# Replacing residues in an antibody Fv against a YCII-related protein

The target, a bacterial YCII-related domain-containing protein: MPKYIAIGYGDQAGYDRTPQNIREAAHHHDASLKQRGVMMGIAETPIQVRNPNGSGVLTQTGPYLSSDLPIAGFSIMEAKDINEAIEFASKSPCAVAHGVIEIWPLKEQ

The starting heavy and light variable domains: VH: EVKLVESGGGLVQPGGSLSLSCAASGFTFSEYMMTWVRQPPGKALEWLALIESKYKGETTEYSASVKGRFTISRDNSQSILYLQMNALRAEDSATYYCTRSGIYRSFLAYWGQGTTLTVSS VL: DIQMTQSPASLSVSVGETVTITCRATKNVLGDLAWYQQKQGRSPQLLVYAANKLHDGVPSRFSGSGSGTQFSLRINSLQSEDFGNYYCQHYFEPPATFGGGTKLEIK

This is the structural model for those sequences.
Amino acid sequence: MPKYIAIGYGDQAGYDRTPQNIREAAHHHDASLKQRGVMMGIAETPIQVRNPNGSGVLTQTGPYLSSDLPIAGFSIMEAKDINEAIEFASKSPCAVAHGVIEIWPLKEQ
Amino acid sequence: EVKLVESGGGLVQPGGSLSLSCAASGFTFSEYMMTWVRQPPGKALEWLALIESKYKGETTEYSASVKGRFTISRDNSQSILYLQMNALRAEDSATYYCTRSGIYRSFLAYWGQGTTLTVSS
Amino acid sequence: DIQMTQSPASLSVSVGETVTITCRATKNVLGDLAWYQQKQGRSPQLLVYAANKLHDGVPSRFSGSGSGTQFSLRINSLQSEDFGNYYCQHYFEPPATFGGGTKLEIK
Repeated sequence: MPKYIAIGYGDQAGYDRTPQNIREAAHHHDASLKQRGVMMGIAETPIQVRNPNGSGVLTQTGPYLSSDLPIAGFSIMEAKDINEAIEFASKSPCAVAHGVIEIWPLKEQ
Repeated sequence: EVKLVESGGGLVQPGGSLSLSCAASGFTFSEYMMTWVRQPPGKALEWLALIESKYKGETTEYSASVKGRFTISRDNSQSILYLQMNALRAEDSATYYCTRSGIYRSFLAYWGQGTTLTVSS
Repeated sequence: DIQMTQSPASLSVSVGETVTITCRATKNVLGDLAWYQQKQGRSPQLLVYAANKLHDGVPSRFSGSGSGTQFSLRINSLQSEDFGNYYCQHYFEPPATFGGGTKLEIK
């Protein structure tokens, strides 16, 4: 079954202006996916890592890809196709709370 | 407006017990991780315990200094955070603060006014 | 447990000066570092999160920097309302320990 990485972006302001009943439905949706074994995580502050030629590790705090909203979380889900993945993502907290879900299909070799 | 009001502090003898509470308003209490922090008079802040949101299973964590003696809990229907403190010692004398996280991050975004516990013989 | 070492323990300065407070962690905490201000007789208030992000309503004269194990809080053009105690805290993993604090006093 195809796998997808879902990266959530959101902030407090977007969450706060989202009606409570909509926020609650999104949390329930996440709980049901987790109960079905979807891997989910809260994304803390990212670190960029470089080690050119294996000659020394360089780090930089912050995301490599810039966005207006900070990363809030991620999941790794299985869906039969991209349309089902979009449906699952559309019900997540970041999608409904004035944030964004970014879906990355995984190639399985 | 987010508001956190601690109560239940007072004077207790060593070995005694006391329960603190924190009344929360202005936000949906069950959605947030909550943390207790204390500050002995004239000293630094000390992280004590957290309890996760309803949607993250309300799991708990404790500092080594209070684990086994203190119990953090929450009543989501009443929007109250609790700290049950047992086997109290003189070094537990402090102002105790109720705190709330951000929705996506664990830093302590809001603080109550604190309630003071004095443990003296 | 991750320990936070904060320096200096105290600092006596005049209004208008620029100050820097440092915080060191015993383990890499990435960017999960917050700074709090506590004025005399009051509760702490969040100033900075994610090492360098200002909390809403915090004046732009405050700035945070650093990553990994070393962090700084800088206050430019110090104002009279900035005197008090400052604490760093990591929130990388429980226990989310605080630094020992820095007392900022008027000279």

The site spans target helices, strands and loops. The heavy chain meets target Q12, Y15, R23 and H27 and a patch around G10, A72 and C94, while the light chain meets target E44, T45, I47 and T61. Numbering is sequential along each chain, and antibody residues are marked heavy or light.

Structures and outcomes alike are computer predictions, with binding judged by a model's rating of the interface rather than measured. Each trial starts from the best design so far and is compared with it; replacements carry forward only where stated.

## Trial 1: heavy K56D and Y104W

What comes of reversing a charge in CDR-H2 and enlarging a ring in CDR-H3?

Result: The pair scores above the starting design, and both replacements are kept. Heavy W104 retains the tyrosine's packing against target G10, D11, A72 and C94 and adds Y15 and P93. Heavy K56 rests against target I42, whereas D56 only grazes I42 and K34. Heavy S106 also gains a backbone hydrogen bond to target E44. The larger ring plausibly fills its patch better, though neither replacement is tested alone.

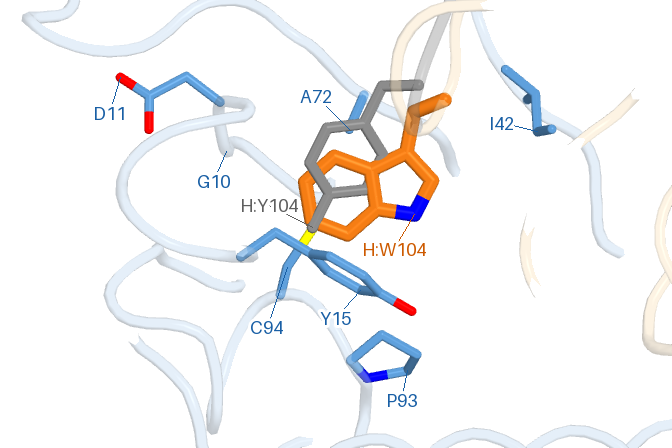
Heavy Y104W among target G10, Y15, A72, P93 and C94, with the old side chain gray, the new one orange and target residues blue. Each close-up shows one of several predicted models, with close polar atoms joined by dashes; the description keeps to bonds found in a majority of the models.

## Trial 2: heavy I103P and light Y91R

How does proline in CDR-H3 fare alongside arginine in CDR-L3?

Result: This variant scores far below the best design so far. Heavy I103 packs against target Q12 and Y15 and bonds to Q12 through its backbone; light Y91 lies against target E44. The variant cannot be placed reliably. Proline restricts the backbone and lacks an amide hydrogen, so it may disturb the loop at Q12.

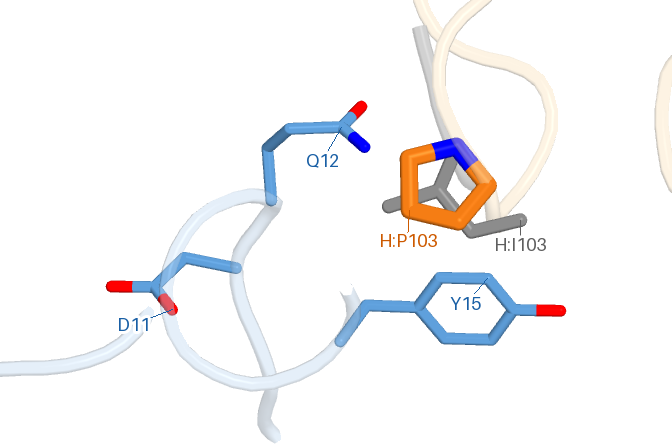
Heavy I103P beside target D11, Q12 and Y15.

## Trial 3: heavy E31L and Y55S

What if a CDR-H1 acid becomes hydrophobic and a CDR-H2 ring becomes serine?

Result: Together they score far below the best design so far. Leucine cannot reproduce heavy E31's salt bridge to target R23 or its hydrogen bond to Y15, and serine lacks the ring that heavy Y55 lays against target H27. With no dependable model of the complex, either loss could be responsible.

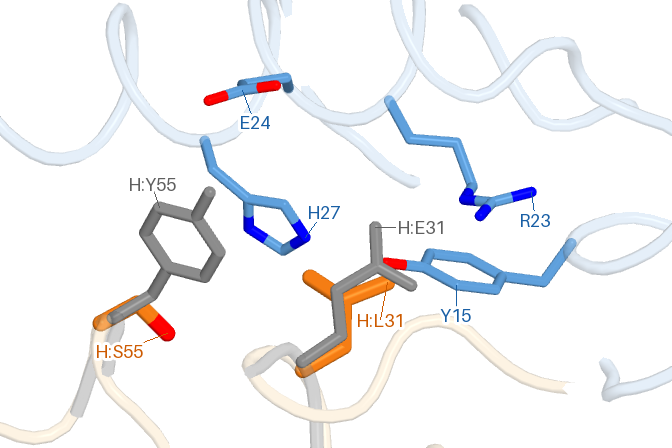
Heavy E31L and Y55S laid onto the earlier design's pose, near target Y15, R23 and H27.

## Trial 4: light Y91R

What does the CDR-L3 arginine do alone?

Result: It scores about level with the best design so far and is not kept. The tyrosine's packing against target E44 disappears, and arginine finds no lasting partner despite its complementary charge. Light G66 gains a backbone hydrogen bond to target T61. This tolerance points to heavy I103P, alone or in combination, as the trouble in trial 2.

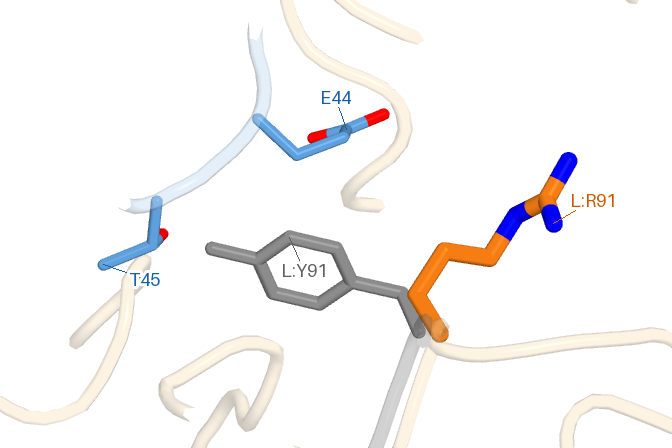
Light Y91R near target E44 and T45.

## Trial 5: heavy Y32R and light G31S

How do arginine in CDR-H1 and serine in CDR-L1 compare with tyrosine and glycine?

Result: The design scores far below the best so far, and its placement is uncertain. Heavy Y32 hydrogen-bonds to target Q12, while light G31 just brushes target T45 and T61. Arginine may lose that bond, or serine may crowd the light loop; the trial cannot separate the two.

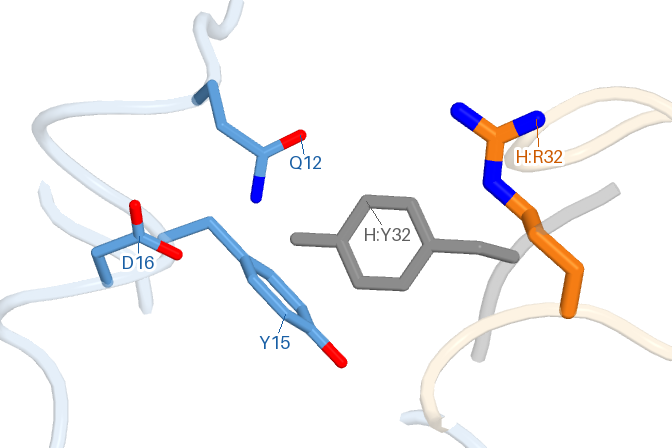
Heavy Y32R with target Q12, Y15 and D16.

## Trial 6: heavy T28N

What follows from exchanging one small polar CDR-H1 residue for another?

Result: Asparagine scores below threonine. The hydrogen bond to target R23 gives way to packing against Q20 and a hydrogen bond to E24. The choice of partner on this helix seems to matter more than simply having a bond.

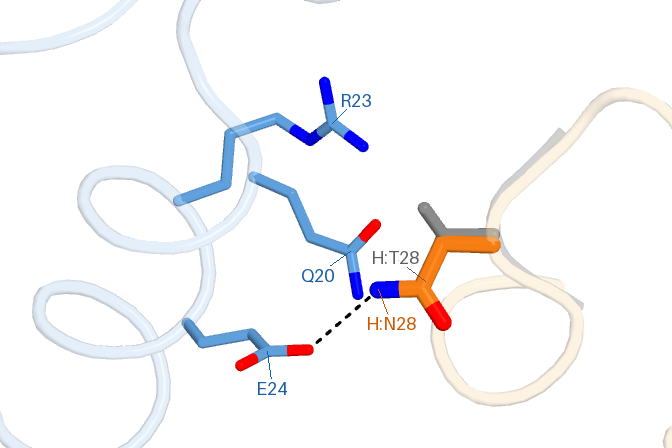
Heavy T28N beside target Q20, R23 and E24.

## Trial 7: light G31Y

What happens when the CDR-L1 glycine acquires a large ring?

Result: The replacement scores below the best design so far. Tyrosine packs against target T45, T61 and G62, where glycine makes little contact. Across the interface, however, heavy W104 loses target P93 and heavy S106 loses its hydrogen bonds to target E44. Added bulk here may shift the whole Fv.

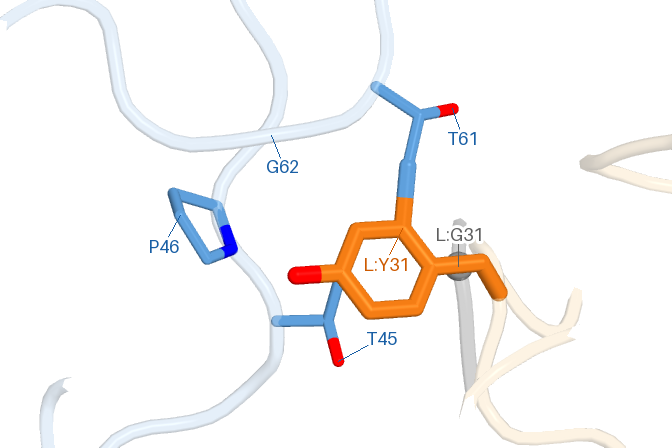
Light G31Y with target T45, T61 and G62.

## Trial 8: heavy S106F and light G31N

How does a CDR-H3 phenylalanine combine with a CDR-L1 amide?

Result: The combination scores below the best design so far. Heavy F106 trades serine's hydrogen bonds to target E44 for packing against I42. Light N31 bonds to target T45 and packs against T61, but light D32 loses its bond to the T45 backbone, light S67 its bond to T61, and light Y91 its contact with E44. The new contacts apparently do not repay the disrupted polar network.

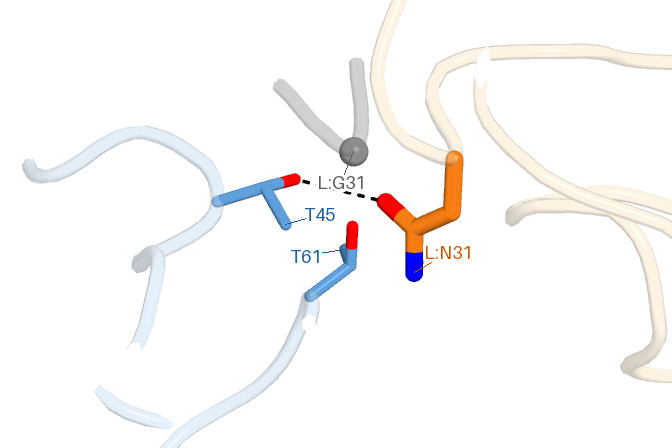
Light G31N near target T45 and T61.

## Trial 9: heavy Y55N and I103Y

What if CDR-H2 gives up a tyrosine and CDR-H3 gains one?

Result: This pair scores far below the best design so far, with no trustworthy bound arrangement. Asparagine removes the ring that meets target H27, while tyrosine may be too large for heavy I103's place against target Q12 and Y15. Both explanations are inferences from the earlier contacts.

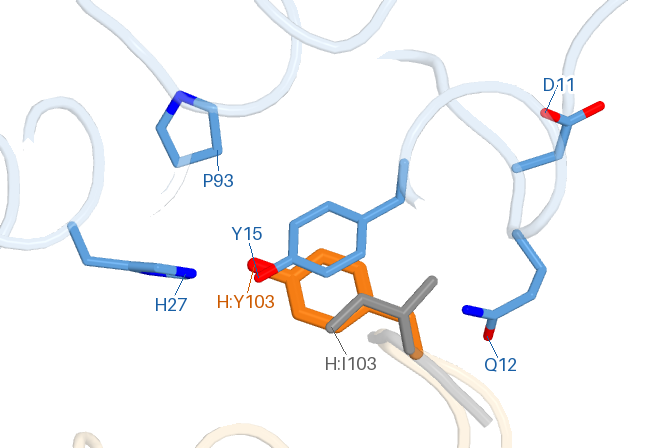
Heavy I103Y among target Q12, Y15, H27 and P93.

## Trial 10: light L30Y and G31L

What is the effect of enlarging adjacent CDR-L1 residues?

Result: The bulkier loop scores below the best design so far. Light Y30 packs against target I47 as leucine does, and light L31 presses against target T45 and T61. As in trial 7, heavy W104 loses target P93 and heavy S106 its bonds to target E44, which casts suspicion on bulk at light position 31.

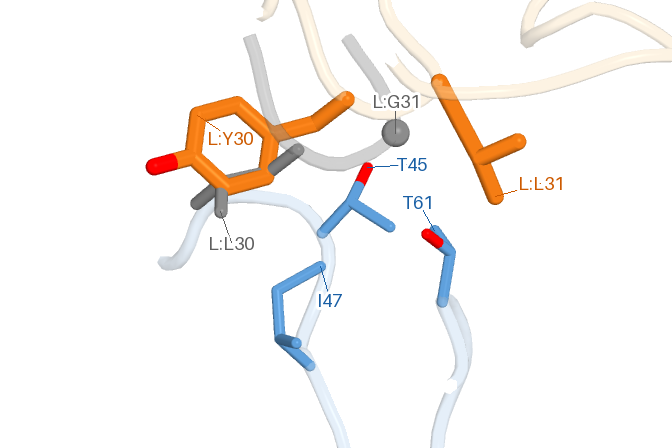
Light L30Y and G31L beside target T45, I47 and T61.

## Trial 11: heavy W104L

Can leucine stand in for the CDR-H3 tryptophan?

Result: Leucine scores far below tryptophan, and the model finds no convincing fit. Heavy W104 spans target G10, D11, Y15, A72, P93 and C94. Hydrophobicity alone seems insufficient: this patch probably needs a broad, flat ring, which both tyrosine and tryptophan supply.

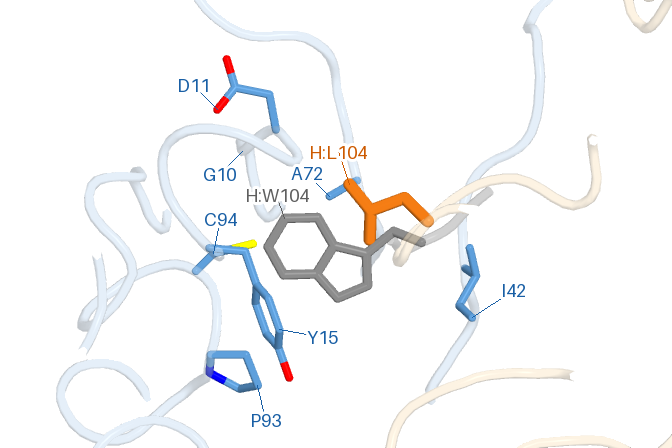
Heavy W104L among target G10, Y15, A72, P93 and C94.

## Trial 12: heavy I103Q and light D32Y

How does a polar CDR-H3 residue fare with an aromatic one in CDR-L1?

Result: The variant scores far below the best design so far, and its binding geometry is unresolved. Glutamine may suit target Q12 and Y15 less than compact isoleucine does. Replacing light D32 removes an acid near target E44, but also the side chain that hydrogen-bonds to target T45. Either change could dominate.

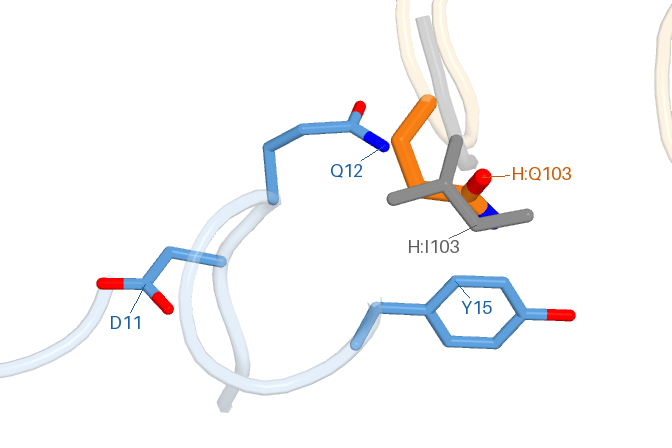
Heavy I103Q near target D11, Q12 and Y15.

## Trial 13: heavy Y55W and light Y91W

What if tyrosines in CDR-H2 and CDR-L3 both become tryptophan?

Result: The larger rings score below the best design so far. Heavy W55 keeps target H27 and adds H28, A31 and a backbone hydrogen bond to K34. Light W91 loses contact with target E44, heavy S106 loses its backbone bond to E44, and light D32 its bond to the target T45 backbone. Those losses may outweigh the gains.

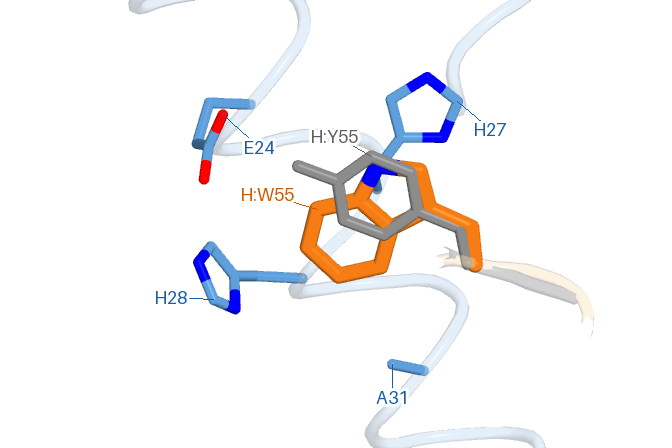
Heavy Y55W with target H27, H28 and A31.

## Trial 14: heavy T28F and Y55N

What comes of adding a ring to CDR-H1 while removing one from CDR-H2?

Result: These replacements score far below the best design so far and yield no reliable complex. Phenylalanine lacks threonine's hydroxyl for bonding to target R23, and asparagine lacks tyrosine's surface for target H27. Trials 3 and 9 also shrink heavy Y55 and fall as steeply, though always with another replacement present.

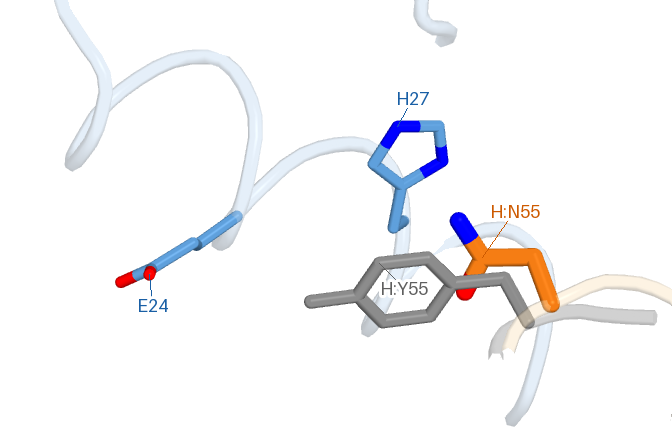
Heavy Y55N beside target E24 and H27.

## Trial 15: light L30I

Does moving a side-chain branch in CDR-L1 matter?

Result: Isoleucine scores above leucine and is carried forward. It retains packing against target I47 and adds T45. Branching nearer the backbone seems to fit this surface better without adding volume.

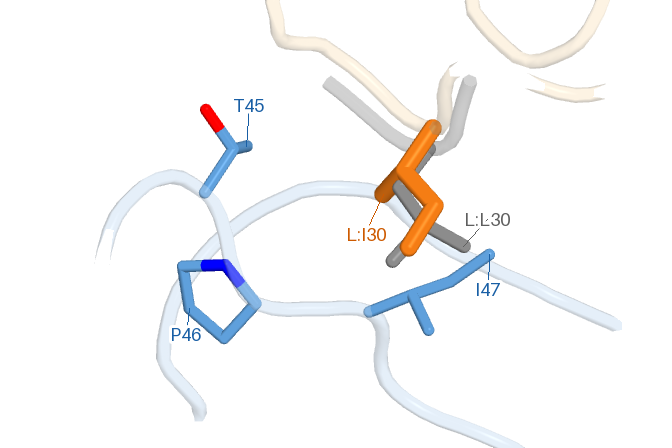
Light L30I with target T45, P46 and I47.

## Trial 16: heavy G102Y and light A96G

What happens when CDR-H3 loses a glycine and CDR-L3 gains one?

Result: The pair scores above the best design so far, and both are kept. Heavy position 102 only skims target Q12 before and after, and light position 96 has no persistent target contact in either form. The contacts do not explain the gain.

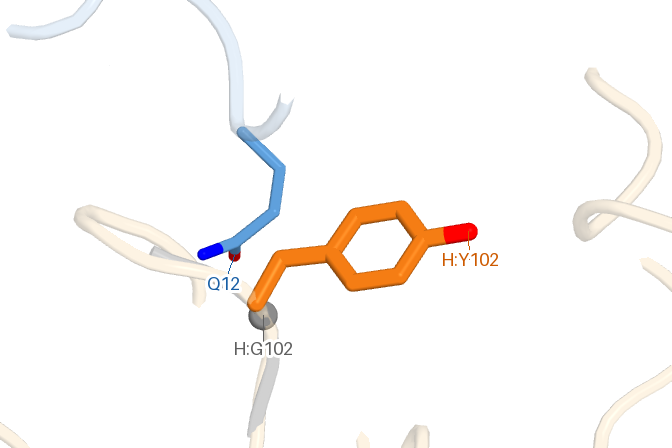
Heavy G102Y near target Q12.

## Trial 17: light I30L and D32N

How does CDR-L1 fare with leucine restored and its acid neutralized?

Result: This version scores below the best design so far. Light L30 keeps target I47 but loses T45. Light N32 removes the like-charge pairing with target E44 and still bonds to the T45 backbone, yet gives up packing against E44 and the other bond to T45. Looser contact with T45, from either replacement, may outweigh the charge relief.

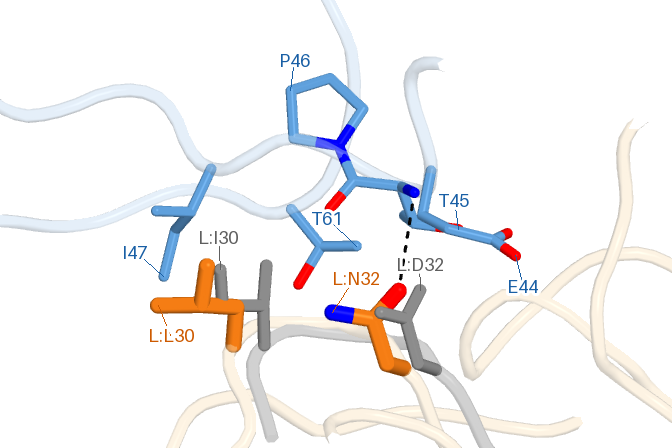
Light I30L and D32N beside target E44, T45 and I47.

## Trial 18: heavy M33R, S101T and I103V

What does a CDR-H1 arginine do together with small size changes in CDR-H3?

Result: The trio scores above the best design so far and is kept. Heavy V103 preserves isoleucine's packing against target Q12 and Y15 and its backbone bond to Q12. Heavy positions 33 and 101 make no sustained target contact before or after, so the contacts leave the gain unexplained.

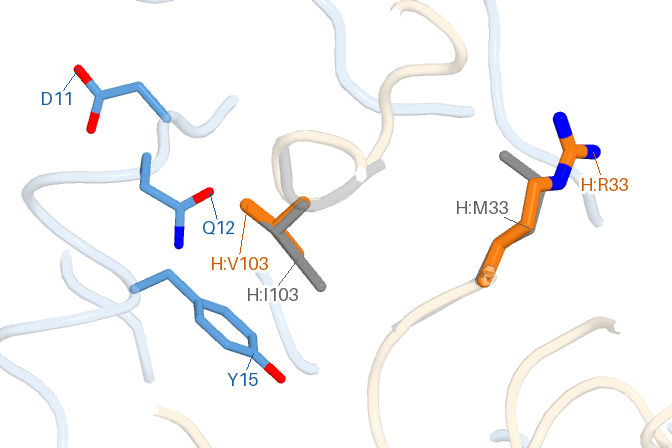
Heavy I103V and M33R with target D11, Q12 and Y15.

## The final design

The best design overall comes from trial 18. It carries heavy M33R, K56D, S101T, G102Y, I103V and Y104W with light L30I and A96G, and scores far above the start in predicted binding. Its confidently modelled interface includes a salt bridge from heavy D56 to target K34.

Its sequences: VH: EVKLVESGGGLVQPGGSLSLSCAASGFTFSEYRMTWVRQPPGKALEWLALIESKYDGETTEYSASVKGRFTISRDNSQSILYLQMNALRAEDSATYYCTRTYVWRSFLAYWGQGTTLTVSS VL: DIQMTQSPASLSVSVGETVTITCRATKNVIGDLAWYQQKQGRSPQLLVYAANKLHDGVPSRFSGSGSGTQFSLRINSLQSEDFGNYYCQHYFEPPGTFGGGTKLEIK

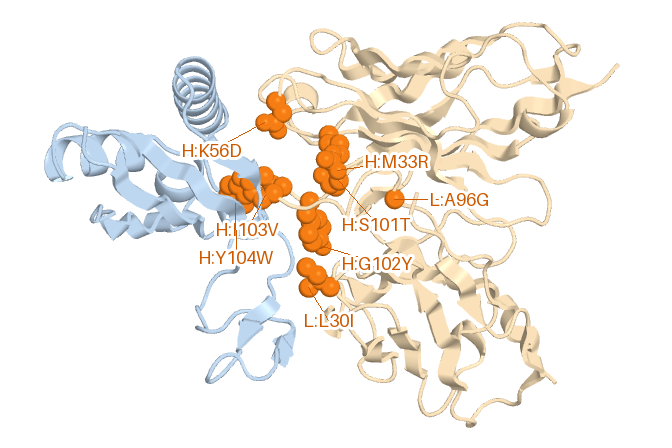
The final complex, with the target pale blue, the binder pale orange and side chains that differ from the start as orange spheres.

## What this target wants from a binder

In CDR-H3, the predictions favor a broad aromatic at heavy 104 for the patch around target Y15, A72 and P93, and a compact branched residue at heavy 103 against target Q12. Heavy R105 bonds to the target backbone at A43, I71 and A72 and pairs with E44, which heavy S106 also hydrogen-bonds.

Along the target helices, they favor heavy T28 and E31 for target R23, heavy Y32 for Q12, and heavy Y55 for H27. On the light chain, they favor I30, G31 and D32 around target T45 and I47, even with the acidic E44 nearby.

The predictions argue against leucine at heavy 104, asparagine at heavy 28 and bulk at light 31. Less directly, paired replacements warn against shrinking heavy Y55 or putting proline, tyrosine or glutamine at heavy 103. Added local contact is repeatedly disfavored when it costs hydrogen bonds to target E44 and T45.